# Mutating a minibinder against a VapC family toxin

The binder covered a mostly helical surface of a type II toxin-antitoxin system VapC family toxin from Methanomicrobiales, where leucines, isoleucines and methionine lay among charged side chains and loops. Binding was never measured; all structures and effects described here were computed predictions.

Target sequence: MVVLDTSFLIDLIKKDKRAMVKLLALEEDNEMICTTIVNVLELFKGAYRSSQTDKNKRLVEEIISSLILLQIEPGVLDTFGKLSSELLTYGNRIGDFDELIAAICISNNQSIVTRDSHFTRLPGLDVQSY

Starting 80-residue minibinder: DEDEEASSFFELLRYILRARALLRRVRQGASEEGYEILVRFFMEWFEQDDPDDAEADEAFFRRFLALAQRLLAEAEEEQQ

The predicted pose of the binder on its target:
Amino acid sequence: MVVLDTSFLIDLIKKDKRAMVKLLALEEDNEMICTTIVNVLELFKGAYRSSQTDKNKRLVEEIISSLILLQIEPGVLDTFGKLSSELLTYGNRIGDFDELIAAICISNNQSIVTRDSHFTRLPGLDVQSY
Amino acid sequence: DEDEEASSFFELLRYILRARALLRRVRQGASEEGYEILVRFFMEWFEQDDPDDAEADEAFFRRFLALAQRLLAEAEEEQQ
């Protein structure tokens, strides 16, 4: 199972050829696709930035129903705290949302599909680029 | 209109994910040749359109869905 980051979902919307090829490759490998509750929060922020908020919220809900959704389980809390503290110590912070996404992936032993190279600096996270 | 552009982006993502689910069903339930046809049709979607053309995306998805349903129906008939 692989986690689709918000950057990948956006690249699909932009019809990025590399994102499309990656999506087909995941299907060919019989990979289950998921995302995190934090990525959903990012999509909901997008929905509320438009005057068609109710329509866009329903569309986000349909998108979520097409994916397995990883929650913030208790194991994520400790993983996030350790990761964030370690990154702060070494001056490598990537931001709270991305650190929380990474903690969810690490806690669930899942790789992440993303365009954002700063994820590659995180210990214990497998990153699939495209 | 920026609101229409934002709405069309979310609609396109919904269509893409539904199309992937159809690709999976055809791969599992129809011929390998049928799957390859549907994959080629999906790739054409990403090659031709400006993401701001929501009507074109909706029309493309409807044709994609119809093709997928036909491929699945033909496979069922051949199994009888």

Each trial mutated the incumbent, meaning the best binder so far, and only an improvement replaced it.

## Trial 1: L12M

Taken on its own, L12M appeared binding-neutral in the prediction. On binder helix 1, methionine lay against target I13 and K15 just as leucine had, so leucine stayed.

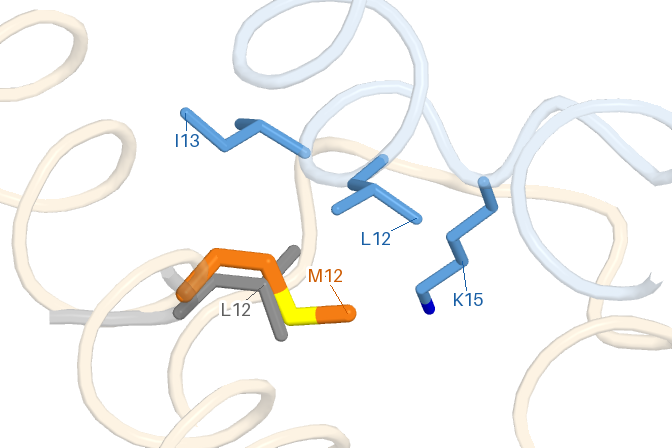
L12M, with the old side chain gray, the new one orange, and target L12, I13 and K15 blue. Only one of the repeated predictions is pictured each time, with dashes for its possible hydrogen bonds; the description keeps to bonds found in a majority of the models.

## Trial 2: V39Y

When we introduced V39Y, we saw looser predicted binding. This helix 2 valine had only grazed target L24, and the mutant could not be placed reliably. Tyrosine may have been too bulky.

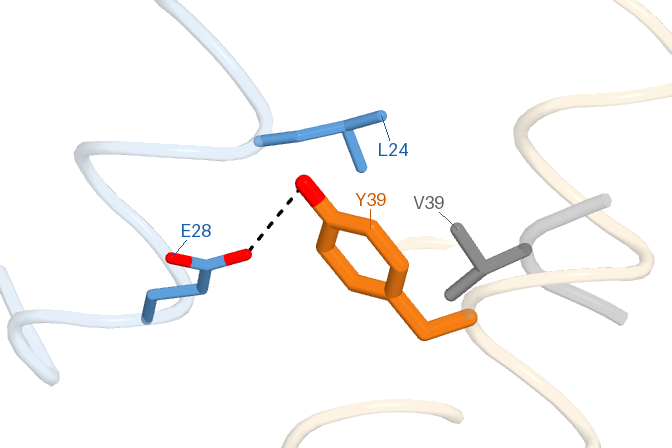
V39Y beside target L24 and E28.

## Trial 3: L17E+Y35T

Compared with the incumbent, the binder carrying L17E+Y35T showed a large loss of predicted affinity. L17 on helix 1 had rested against target I63, S66 and L67, while Y35 on helix 2 skimmed target E27 and E28. The mutant's position was uncertain. A charge on that largely hydrophobic patch was a plausible cause, but neither mutation was tested alone.

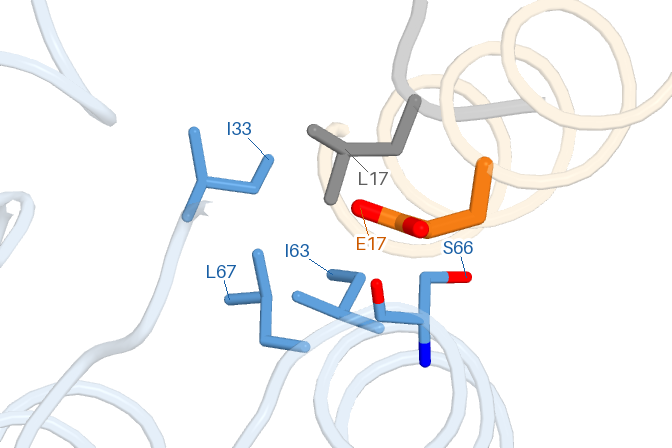
L17E, laid onto the earlier design's pose, with target I33, I63, S66 and L67.

## Trial 4: F46Y

By itself, F46Y was predicted to favor binding. The ring on helix 2 still touched target K15 and M20, and now also target D16. Hydrogen bonds to the backbone of target L12 and D16, presumably from the added hydroxyl, may have outweighed losses such as the salt bridge from binder D57 to target K15. F46Y was carried forward.

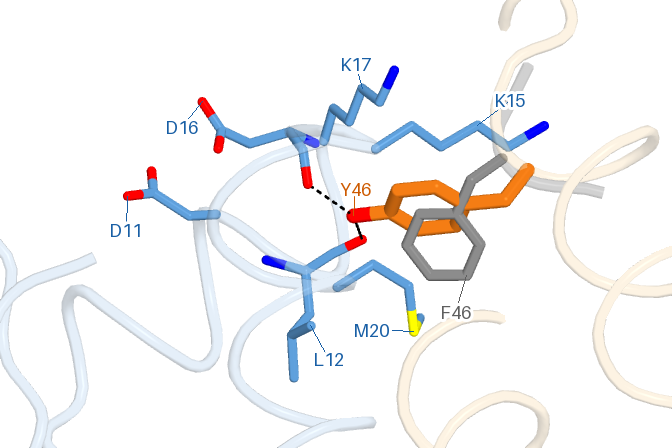
F46Y among target L12, K15, D16 and M20.

## Trial 5: I16V+R24L

Introducing I16V+R24L gave much looser modelled binding. On helix 1, I16 had contacted target L12 and M20, while R24 formed a salt bridge with target E27 and a hydrogen bond to the target's E31 backbone. No dependable complex emerged. Either the smaller hydrophobic side chain or the missing charge could have been responsible.

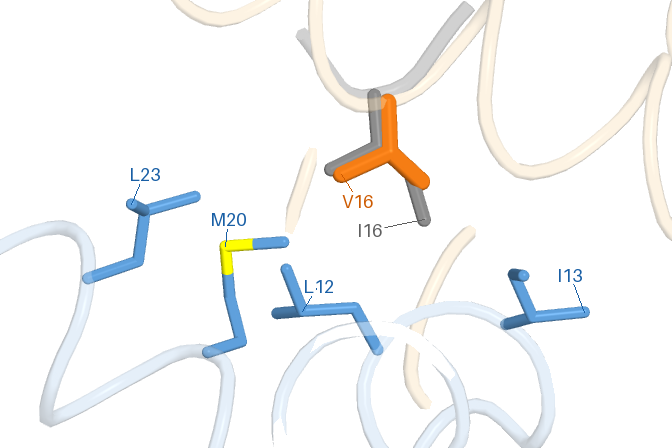
I16V near target L12, I13, M20 and L23.

## Trial 6: L12R

Relative to the incumbent, the L12R binder gained predicted affinity. Leucine had touched only target I13; arginine also hydrogen-bonded to that residue's backbone and lay along target K15. The backbone of binder W45 gained a hydrogen bond to that lysine too. These bonds apparently compensated for bringing two positive charges together, and L12R joined the incumbent.

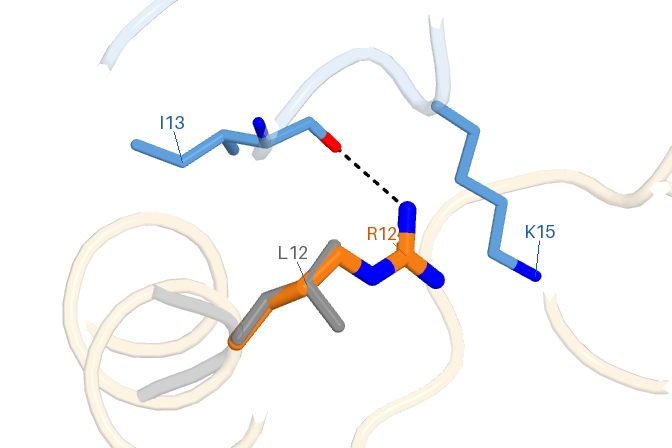
L12R beside target I13 and K15.

## Trial 7: E47F

On its own, E47F was predicted to disfavor binding strongly. The helix 2 glutamate had formed a salt bridge with target K17, which phenylalanine could only lean against. Binder R12 lost its hydrogen bond to target I13, and binder W45 lost its hold on target K15, suggesting that the charge pair steadied this region.

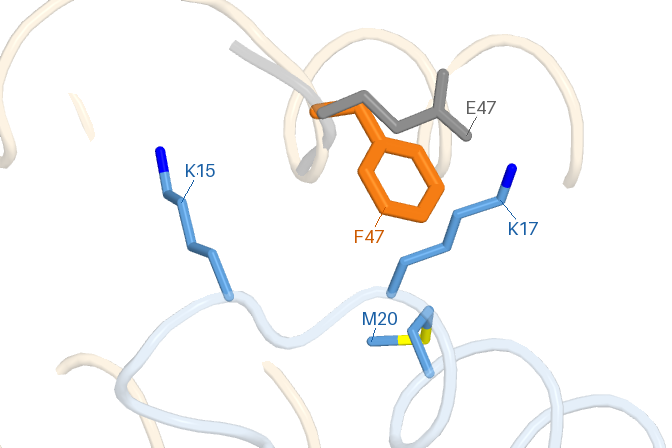
E47F with target K15, K17 and M20.

## Trial 8: L13I+R20I

When we introduced L13I+R20I, computed binding loosened. On helix 1, position 13 kept target L9, I13 and I63 and added target L12. At position 20, isoleucine touched target L23 and E27 but gave up arginine's other links to the target: the I33 contact, the E27 salt bridge and the E31 backbone hydrogen bond. Those losses may have mattered, though the two mutations' effects could not be separated.

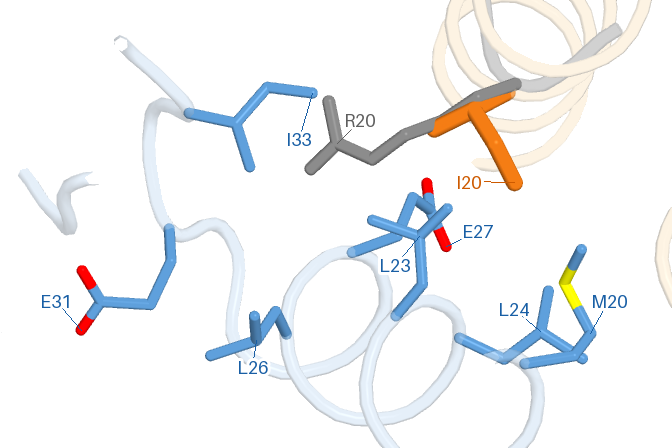
R20I among target L23, E27, E31 and I33.

## Trial 9: L13F

Against the incumbent, the L13F binder showed a steep drop in predicted affinity. Phenylalanine met the same target residues as leucine: L9, I13 and I63. Elsewhere, binder I16 reached target M20 and binder W45 stopped resting on target K15. These contacts hardly explained the drop; perhaps the rigid ring fitted poorly.

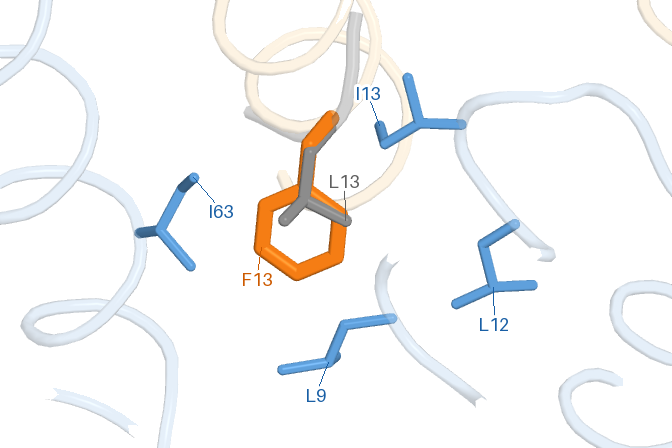
L13F with target L9, L12, I13 and I63.

## Trial 10: E47Y

Taken alone, E47Y appeared to disfavor binding greatly in the model. Like phenylalanine, tyrosine touched target K17 without a salt bridge, and binder W45 again released target K15. A neutral hydroxyl was seemingly no substitute for a carboxylate.

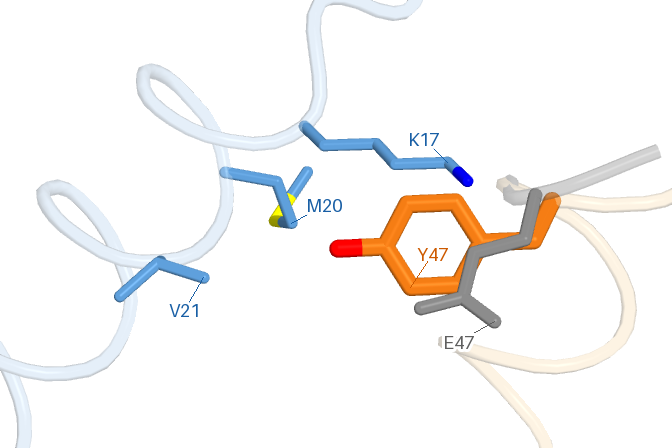
E47Y near target K17, M20 and V21.

## Trial 11: I16L

With I16L introduced, we saw far looser predicted binding. Leucine kept the contact with target L12 and added target I13. Elsewhere, binder E47 lost its salt bridge to target K17, while binder E2 gained one to target R49. The local contacts did not account for so large a penalty from merely moving a side-chain branch.

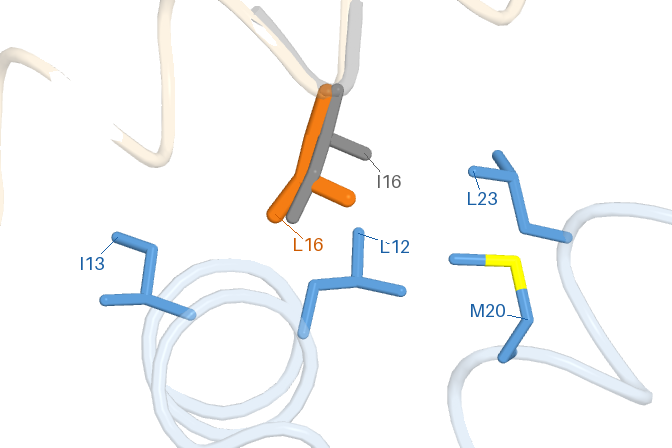
I16L beside target L12, I13, M20 and L23.

## Trial 12: R20Y

Compared with the incumbent, the binder carrying R20Y showed a gain in computed affinity. Tyrosine kept target L23 and I33, also covered target L26 and E27, and hydrogen-bonded to the target backbone at L26, E27 and E31. Binder positions 20 and 24 lost their salt bridges to target E27, but binder R27 formed one. A broad ring with a polar tip probably suited this junction of hydrophobic side chains and accessible backbone. R20Y was kept.

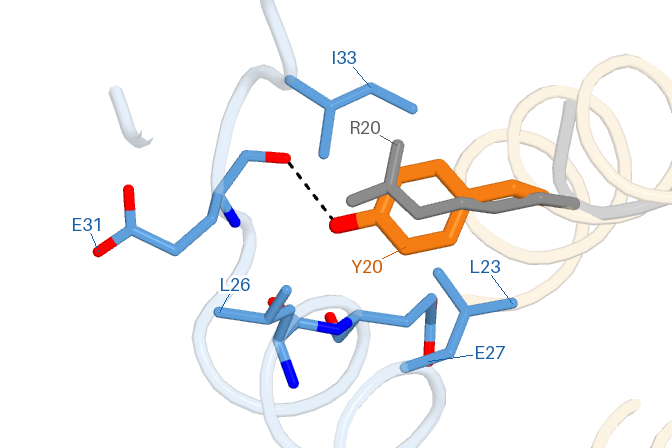
R20Y among target L23, L26, E27, E31 and I33.

## Trial 13: L17A

In isolation, L17A was predicted to disfavor binding sharply. Leucine had sat against target L67, whereas alanine only brushed target S66. Consistent with trial 3, this suggested that the patch needed a sizeable hydrophobic partner.

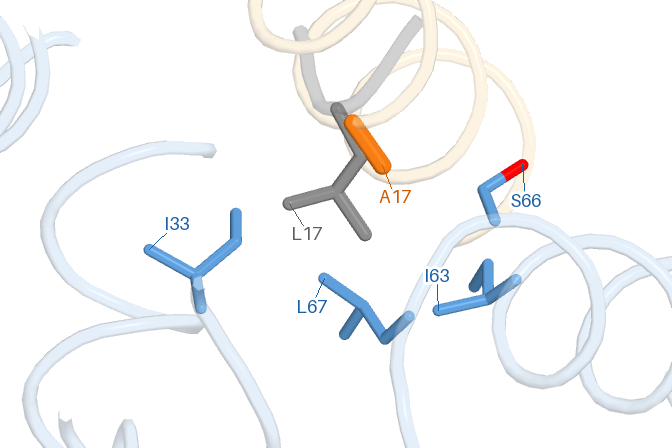
L17A with target I33, I63, S66 and L67.

## Trial 14: R14A

When we introduced R14A, modelled binding held about steady. Alanine on helix 1 gave up the salt bridge to target E62 and scarcely reached target E62 or I63. New contacts, including a salt bridge from binder E11 to target K55, may have compensated. The incumbent retained arginine.

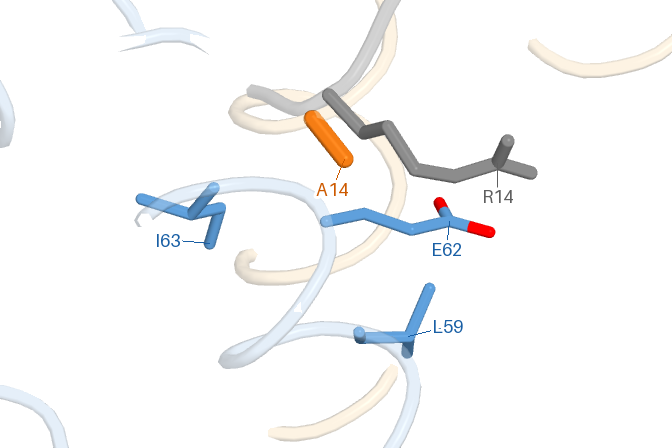
R14A near target L59, E62 and I63.

## Trial 15: Y46D

Relative to the incumbent, the Y46D binder lost predicted affinity. Aspartate still touched target K15 and formed a salt bridge with target K17, but lost tyrosine's packing against target D16 and M20 and its hydrogen bonds to the target's D11 and D16 backbone. The new charge pair apparently could not replace them.

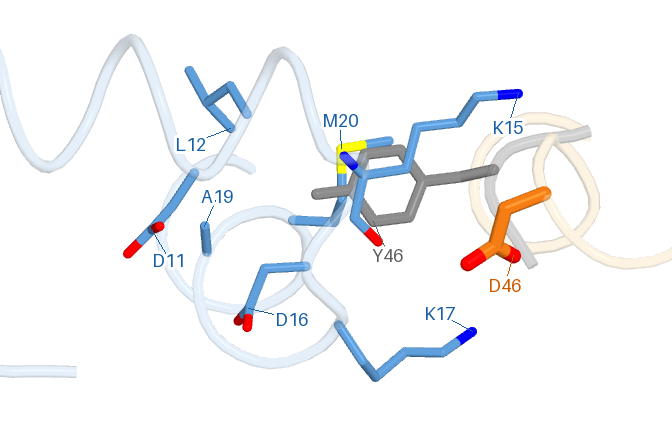
Y46D among target D11, K15, D16, K17 and M20.

## Trial 16: F9G+A19S

Taken together, F9G+A19S appeared to favor binding in the prediction. On helix 1, glycine kept little of phenylalanine's contact with target I13, and position 19 had no consistent target partner before or after. Binder L13 gained target L12 and binder E47 gained target M20, while binder F10 lost target L43. The binder may have settled differently, but the contacts gave no clear explanation, and neither mutation could be credited alone. Both were kept.

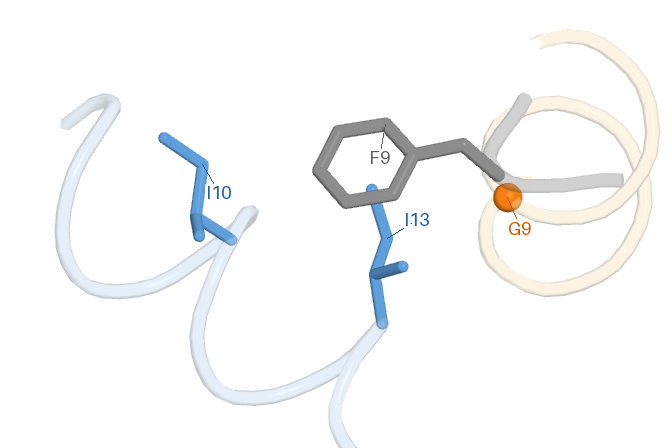
F9G beside target I10 and I13.

## The resulting binder: F9G+L12R+A19S+R20Y+F46Y

The best design had a confidently modelled interface and was predicted to bind far better than the start.

Final sequence: DEDEEASSGFERLRYILRSYALLRRVRQGASEEGYEILVRFFMEWYEQDDPDDAEADEAFFRRFLALAQRLLAEAEEEQQ

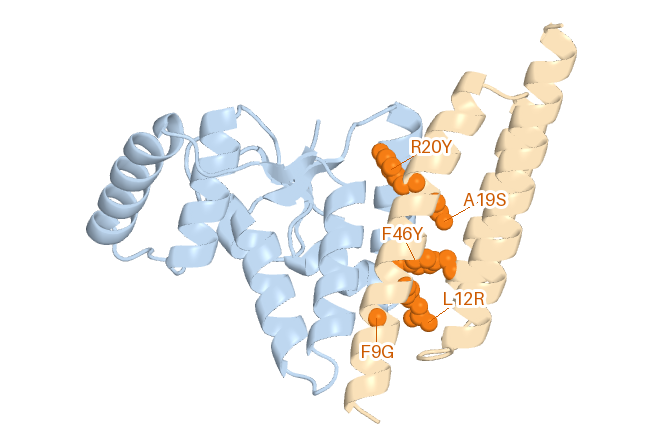
The final complex, with the target pale blue, the binder pale orange, and side chains that differ from the start as orange spheres.

## What this target wanted from a binder

Along binder helix 1, the predictions favored closely fitted aliphatic side chains: L13, I16 and L17, facing target L9, L12, I13, I63 and L67. Binder F10 also made extensive contacts, though it was never varied.

Around that core, they favored residues that both packed and hydrogen-bonded to target backbone: binder R12 at target I13, binder Y20 near target L26, E27 and E31, and binder Y46 at target D16. They also preferred glutamate to aromatics at binder position 47, although its salt bridge was absent from the final model. Binder R14 seemed dispensable, as did the F9 ring when removed alongside A19S.

The predictions argued against aromatics at binder position 13, tyrosine at 39, leucine at 16, alanine at 17 and aspartate at 46. Less certainly, because these came in pairs, they disfavored a negative charge at 17 and aliphatic residues at 20 and 24.